# Minibinder mutations against the adaptor ClpS

The target was the ATP-dependent Clp protease adaptor ClpS from Canibacter zhoujuaniae.

Target sequence: MSGAAGKQWQVVMHNCPVLVYGYVFSVLLELTEFTRKEITGFVNEAHNFGSCELYTGDKEQAWLLAERLHGYGIIATLQELP

Starting minibinder sequence: SLENKVFLLKRTPDGRFRVYEVDKRTGEEIPVGDPSRTYTREEAIALVNERALELYRENGMPFSKRRLDQLPRSKLTPTEAIQLDRFIAALQ

Predicted starting complex, target first:
């Protein structure tokens, strides 16, 4: 209970073959504070490996990010880290 | 639609995972795949990809043209803006 309030959460962004690179790049630029170089790395990693670990942080921010990504059709999965 | 859902992995004691889709509005967690089994992380990721494609087919793309037209372009290069415009046009 109290320990769960401080736990880290991870957002995994999935490769989205129906979406073009420029669209995904544009959405991440809008939704995150990552640099263009970091975003390029995430998108390339998702393309090459099926997914990437986009964000690690507090629960509220992780869930908000995942929800917003889904609103733009970008598949995201949440995981509470041990 | 996808905008009202997120996917969630829950680790089981054996180091494997169960996969859920969560309705953001209600908090309801619905198992993805076979509720009687656990999955490796790689299998769980693939399962999410498969479920997401089913949702696209059942409900259409989770965008409206209006939402996509309102995506700011102030951070985009001209080439990036052209690519975005082409994608939006293709949704017609």
């Amino acid at each position: 209970m109290s320990g769960a309030a401080g736990k880290q959460w991870q957002v995994v962004m999935h490769n989205c073959p129906v979406l073009v690179y420029g669209y995904v790049f544009s959405v991440l630029l809008e939704l995150t504070e990552f640099t263009r170089k970091e975003i390029t790395g995430f998108v390339n990693e998702a393309h090459n490996f099926g997914s990437c670990e986009l964000y690690t942080g507090d629960k509220e921010q992780a869930w908000l990010l995942a929800e917003r990504l889904h609103g733009y059709g970008i598949i995201a999965t949440l995981q509470e880290l041990p | 639609s996808l905008e009202n859902k997120v996917f969630l992995l829950k680790r089981t004691p054996d180091g494997r995972f169960r996969v859920y889709e969560v309705d953001k509005r209600t908090g309801e967690e619905i198992p993805v795949g076979d509720p009687s089994r656990t999955y490796t992380r790689e299998e769980a990721i693939a399962l999410v990809n498969e479920r997401a494609l089913e949702l696209y087919r059942e409900n259409g793309m989770p965008f409206s043209k209006r939402r996509l037209d309102q995506l700011p372009r102030s951070k985009l290069t001209p080439t990036e803006a052209i690519q975005l415009d082409r994608f939006i046009a293709a949704l017609q």

All structures here were computed, and every statement about binding rests on a score for the predicted interface rather than on a measurement.

## 1. E to K at position 3

The first candidate changed E3, a binder loop residue that only grazed target H70 and G71. Computed binding stayed level with that of the starting design, which remained the template, meaning the best design so far. K3 grazed the same residues, and the tolerance of a charge reversal suggested a peripheral position.

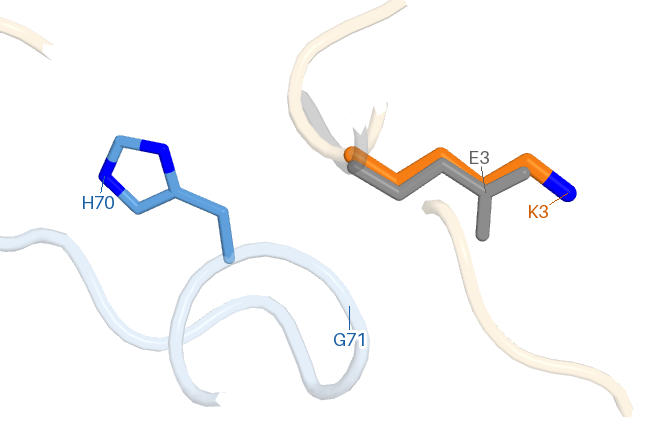
E to K at binder position 3 beside target H70 and G71, with the old side chain gray, the new one orange and target residues blue. The close-ups each come from a single predicted structure, whose polar contacts are dashed; the description keeps to bonds found in a majority of the models.

## 2. L to Y at position 8

In the binder's first strand, L8 packed against target W9 and L78. The modelled interaction got much weaker with tyrosine, and the template was kept. Y8 reached W9 but no longer L78. Its polar hydroxyl may have been hard to accommodate on this hydrophobic patch.

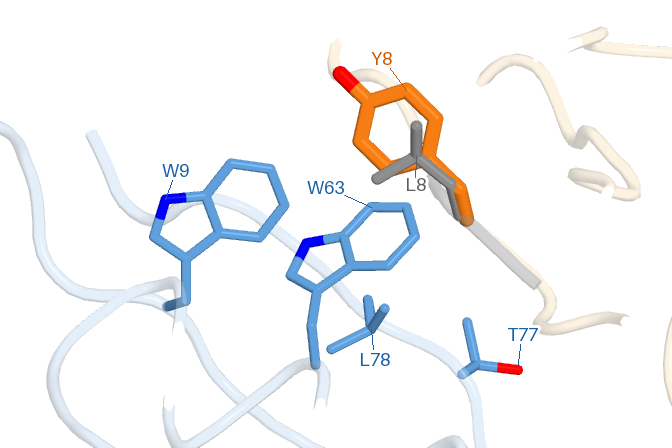
L to Y at position 8, with target W9, W63, T77 and L78.

## 3. L to I at position 2, F to L at position 7 and L to T at position 8

Binder loop residue L2 lay on target H70 and I75, with a backbone hydrogen bond to H70. In the first strand, F7 touched target H70, I75 and T77 and paired its backbone with L78, while binder L8 met target W9 and L78.

This candidate was far inferior by the score and was dropped. It could not be placed reliably on the target. Shrinking neighboring hydrophobic side chains may have undermined the strand pairing, but no mutation could be blamed individually.

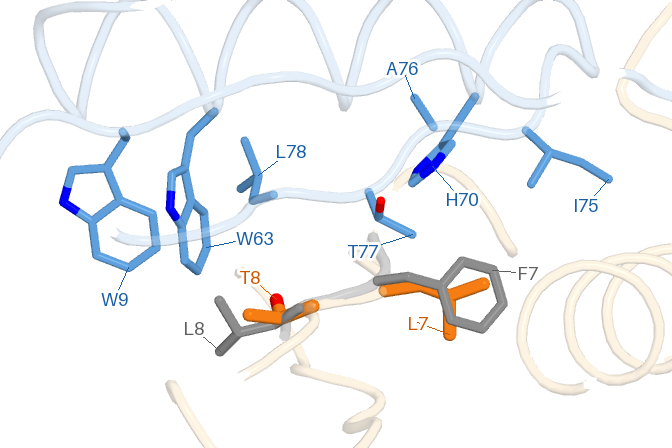
F to L at position 7 and L to T at position 8, with target residues including W9, H70, I75 and L78.

## 4. L to V at position 71

L71, in the loop after the binder's second helix, rested on target E30 and Y72. Valine was predicted to be tolerated, without displacing the template. The shorter V71 only brushed E30. New packing elsewhere, of binder V48 on target T77 and binder L84 on target S26, may have offset the lost contacts.

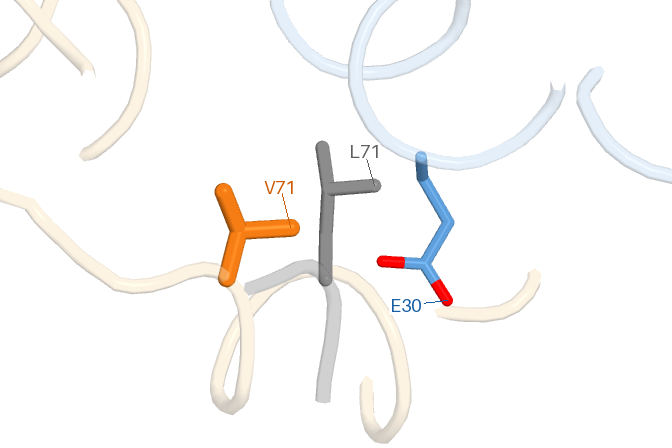
L to V at position 71 near target E30, with the old binder laid onto the new pose.

## 5. K to H at position 24, Y to N at position 56 and Q to A at position 83

Binder loop residue K24 leaned on target E67, and Q83 in the third helix skimmed target G22. Y56, in the binder's first helix, packed on target I75 and hydrogen-bonded to the backbone of G73.

Computed binding went down sharply, so the template stood. H24 still met E67, but N56 and A83 made no lasting contact. Removal of the aromatic ring at position 56 was a plausible cause, although it was not tested alone.

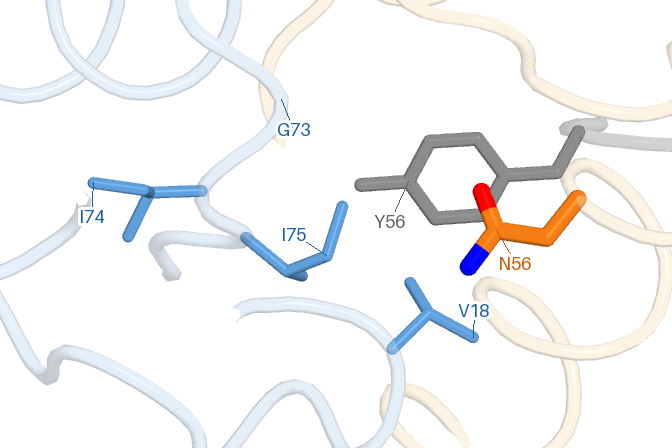
Y to N at position 56, with target V18, G73, I74 and I75.

## 6. V to A at position 6

V6, in the binder's first strand, sat among target W63, A66, E67 and L78. Alanine was predicted to be severely damaging and was not adopted. A6 retained only W63, and binder R41 lost its polar links to target Q10 and E53. Valine's branched side chain probably filled a hollow that a methyl group could not, and valine also favors strand geometry.

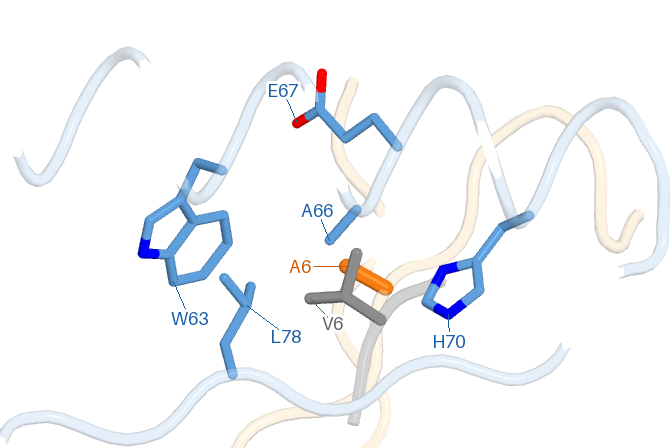
V to A at position 6, with target W63, A66, E67, H70 and L78.

## 7. F to L at position 87

From the binder's third helix, F87 covered target L19, V20 and Y23. The score hardly distinguished this candidate from the template, which was retained. L87 kept V20 and Y23 and traded L19 for G22. A sizeable hydrophobic side chain apparently sufficed, even without a ring.

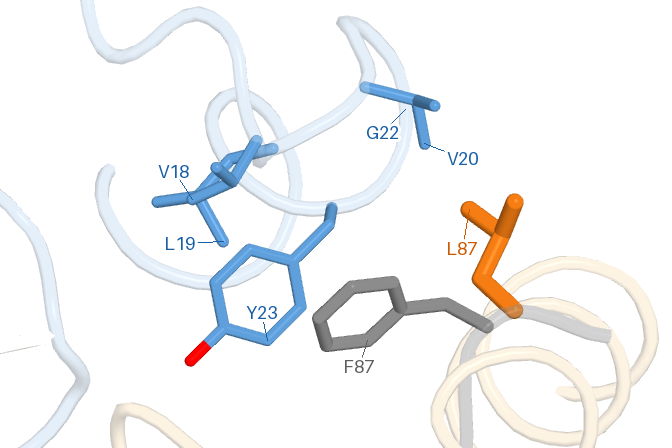
F to L at position 87, with target V18, L19, V20, G22 and Y23.

## 8. L to F at position 8

This candidate returned to binder L8, the strand residue lying on target W9 and L78. The modelled interaction was about as strong as before, and leucine stayed in the template. F8 held on to L78 and touched W63 instead of W9. Since phenylalanine is tyrosine without the hydroxyl, the earlier drop seemed to reflect that group more than ring size.

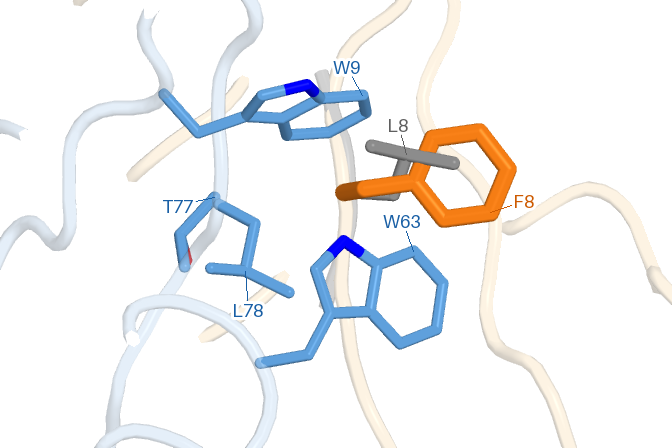
L to F at position 8, with target W9, W63, T77 and L78.

## 9. V to A at position 48, A to E at position 52 and L to P at position 71

In the binder's first helix, V48 touched target H14 and A52 touched target I75. Binder loop residue L71 lay against target E30 and Y72.

Together the mutations were predicted to weaken binding greatly, and none was kept. No dependable binding arrangement emerged. Lost packing at 48, a charge against hydrophobic I75 or a proline constraining the loop could each have contributed.

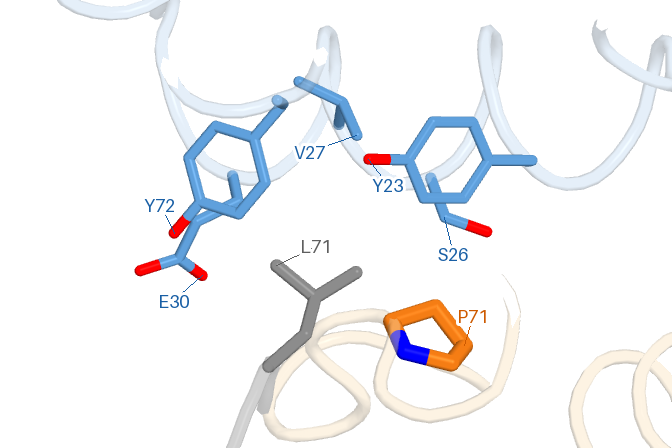
L to P at position 71, with the variant laid onto the earlier pose near target Y23, S26, V27, E30 and Y72.

## 10. E to W at position 80

E80, in the binder's third helix, packed on target F25 and formed a salt bridge with target R36. Computed binding was essentially unchanged, as was the template. W80 gave up the salt bridge but spread over target Y21, G22 and F25, so broader packing may have compensated.

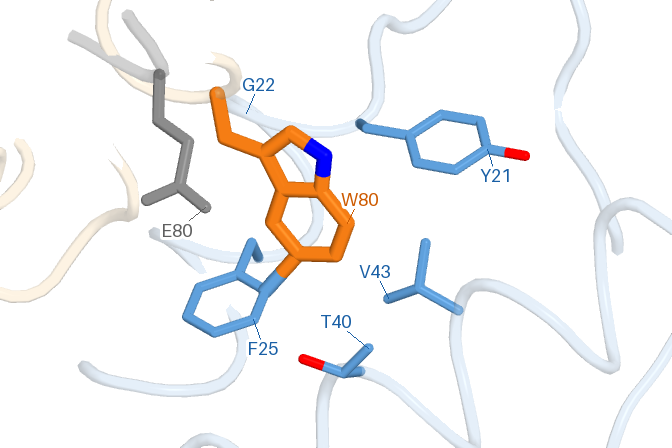
E to W at position 80, with target Y21, G22, F25, T40 and V43.

## 11. F to R at position 7, F to L at position 63 and F to Y at position 87

Binder F7 lay on target H70, I75 and T77 and paired with the backbone of L78. The binder's loop residue F63 touched target L19, Y23, Y72 and G73, and its helical F87 met target L19, V20 and Y23.

By the score, the candidate was greatly inferior, and it was discarded. Its placement on the target was too uncertain to read contacts. A charge at the tightly packed position 7 was one suspect, but the mutations could not be separated.

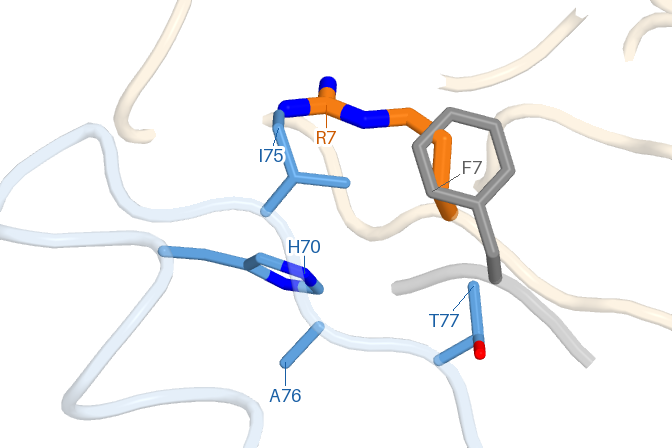
F to R at position 7, with target H70, I75, A76 and T77.

## 12. R to I at position 11, R to Y at position 67 and L to F at position 68

Binder strand residue R11 just reached target Q79. In the binder's second helix, R67 hydrogen-bonded to the backbone of target G71 and packed on Y72, while L68 touched target Y23.

The combination was predicted to be tolerated, leaving the template in place. I11 still grazed Q79, F68 stayed on Y23, and Y67 packed on G71 and Y72 without the hydrogen bond. Largely preserved packing probably explained the neutral result.

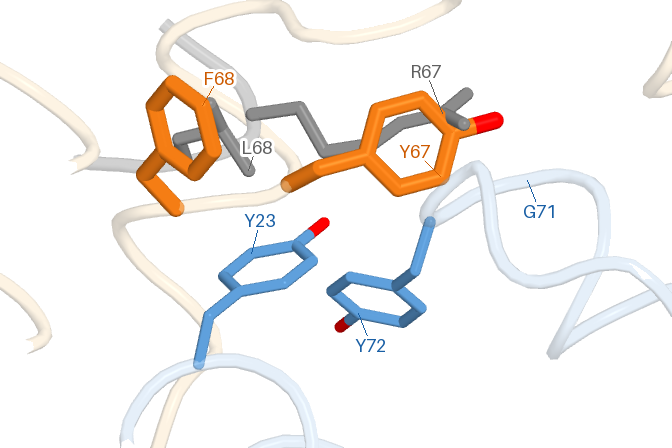
R to Y at position 67 and L to F at position 68, with target Y23, G71 and Y72.

## 13. R to E at position 86

R86, in the binder's third helix, had no persistent contact with the target. Glutamate was predicted to strengthen binding, and this candidate became the template.

E86 made no steady contact either. Elsewhere, binder R67 and Q70 gained hydrogen bonds to target Y72, and binder P72 packed on target L29, while other contacts, including binder L68 on target Y23, disappeared. An indirect effect of charge or helix positioning was possible, but the contacts did not establish a cause.

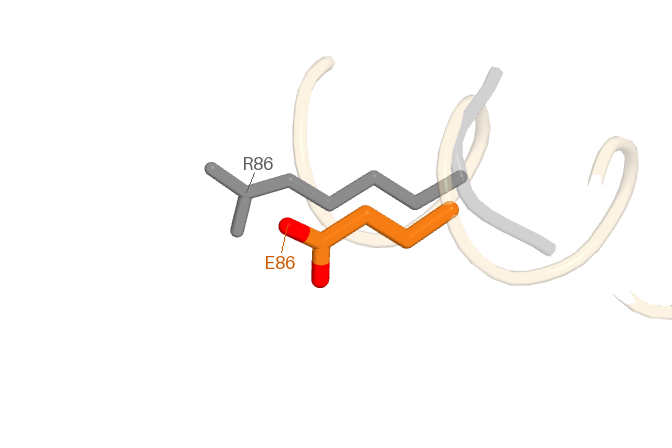
R to E at position 86, with no target residue close enough to be drawn.

## 14. R to L at position 41, F to L at position 63 and A to R at position 81

In the new template, R41 of the binder's first helix only grazed target V12 and E53. Binder loop residue F63 packed on target Y23, Y72 and G73, and A81 in the third helix had no steady partner on the target.

Computed binding went up, and all three mutations joined E86 in the template. L41 and R81 made no lasting target contact, and L63 touched only Y72. Binder R11 gained a hydrogen bond to target Q79, and binder V48 replaced L9 against target T77. These shifts did not clearly explain the gain or single out a mutation. Leucine at 63, also present in candidate 11, was evidently acceptable in this setting.

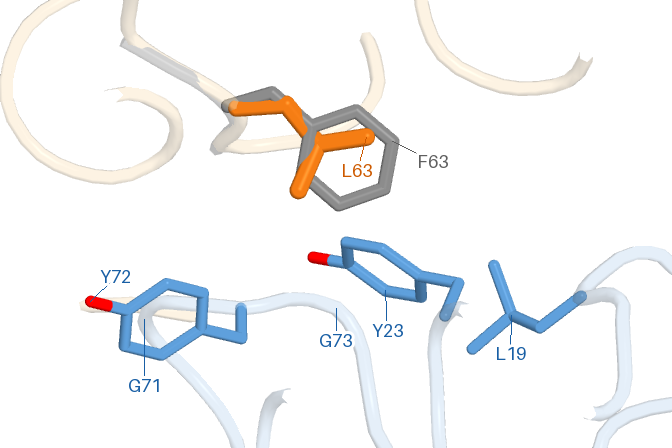
F to L at position 63, with target L19, Y23, G71, Y72 and G73.

## 15. S to V at position 64

S64, in the loop before the binder's second helix, made no regular target contact. With valine the modelled interaction got far weaker, so serine stayed.

V64 packed on target Y23, but binder Y56 lost its hydrogen bond to target G73, and binder P62 lost its packing there. Serine often caps the start of a helix, and a branched nonpolar replacement may have distorted this junction. An added contact was no guarantee of higher computed binding.

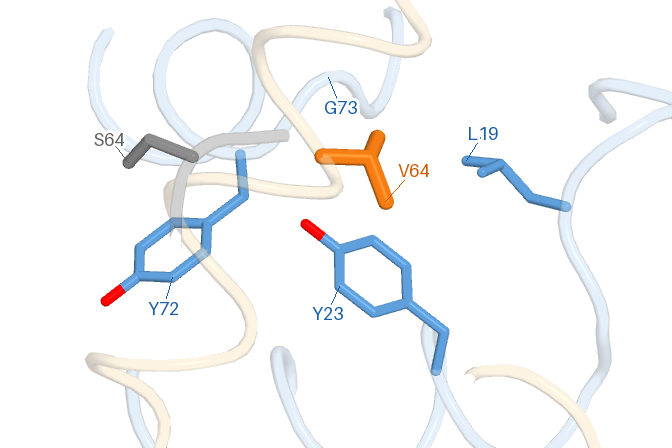
S to V at position 64 near target L19, Y23, Y72 and G73, with the old binder laid onto the new pose.

## 16. K to T at position 24

Binder K24 rested on target E67 from a loop. Threonine left computed binding about where it was and was not carried forward. T24 preserved the packing and added a hydrogen bond to E67, suggesting that a positive charge was not required.

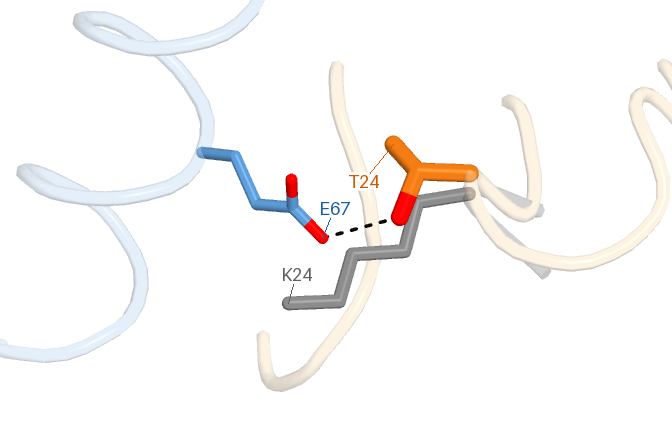
K to T at position 24, with target E67.

## 17. Y to F at position 56, R to K at position 67 and Q to E at position 70

Binder Y56 packed on target G73 and hydrogen-bonded to its backbone. In the binder's second helix, R67 packed on and hydrogen-bonded to target G71 and Y72, and Q70 also bonded to Y72.

This candidate was comparable by the score, and the template held. F56 lost the hydrogen bond but packed on G73 and I75. K67 kept the packing and the bond to G71, and E70 kept the bond to Y72. The ring at 56 therefore seemed more important than its hydroxyl.

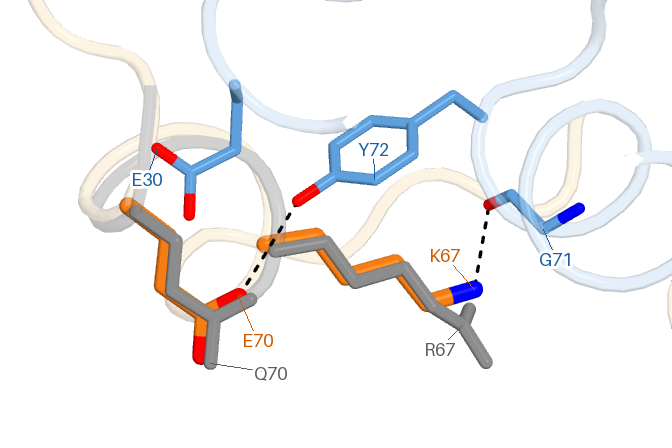
R to K at position 67 and Q to E at position 70, with target E30, G71 and Y72.

## 18. E to A at position 80

Binder E80 still lay on target F25 and paired with target R36. Alanine was predicted to weaken binding and was rejected. A80 lost both interactions and merely skimmed target G22. Tryptophan had been tolerated on the earlier template without the salt bridge, so the likely problem was losing that bridge and the side chain's packing together.

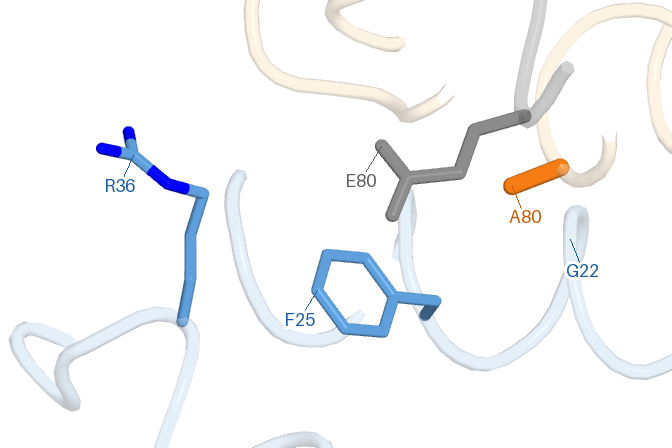
E to A at position 80, with target G22, F25 and R36.

## 19. R to K at position 67

From the binder's second helix, R67 engaged target G71 and Y72 through packing and hydrogen bonds. Lysine alone made no appreciable difference to the modelled interaction, and the template was unchanged. K67 reproduced those contacts, as might be expected of another long, positively charged side chain.

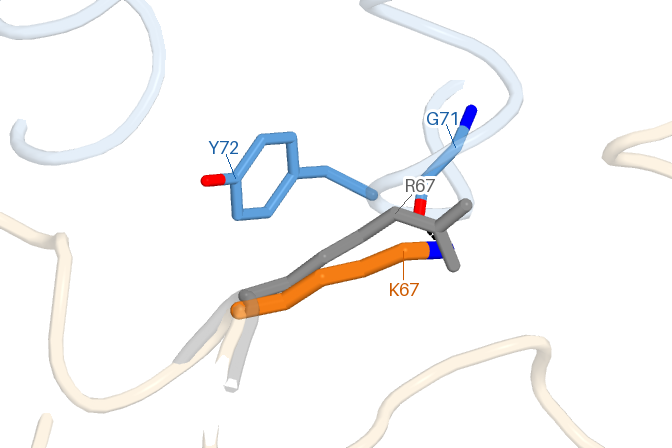
R to K at position 67, with target G71 and Y72.

## The final design and what ClpS wants

Candidate 14 was the best overall, far superior to the starting design by the score and with a confidently predicted interface. It carried R to L at position 41, F to L at position 63, A to R at position 81 and R to E at position 86.

Final minibinder sequence: SLENKVFLLKRTPDGRFRVYEVDKRTGEEIPVGDPSRTYTLEEAIALVNERALELYRENGMPLSKRRLDQLPRSKLTPTERIQLDEFIAALQ

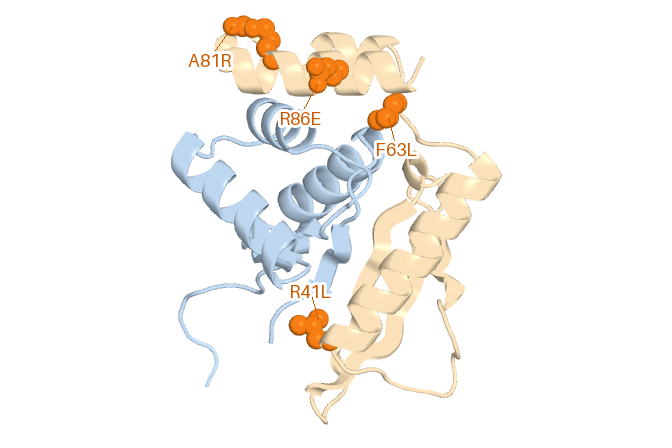
The final complex, with the target pale blue, the binder pale orange and side chains that differ from the start as orange spheres.

The predictions favored a hydrophobic binder strand paired with the backbone of target L78. Binder position 6 needed valine's bulk against target W63 and L78, and position 8 accepted leucine or phenylalanine. Binder F7 lay on target H70 and T77 and appeared worth keeping, although it was only changed in combinations.

Around target G71, Y72 and G73, the models were compatible with an aromatic ring at binder position 56, serine at 64 and a long or large side chain at 67. On the target helix containing Y23 and F25, they favored glutamate or tryptophan at binder position 80 and leucine or phenylalanine at 87. They also preferred E86 and the combination of L41, L63 and R81, for reasons the contacts left unclear.

The predictions argued against alanine at binder positions 6 and 80, tyrosine at 8 and valine at 64, and advised caution with combinations that strip hydrophobic packing from the first strand or first helix.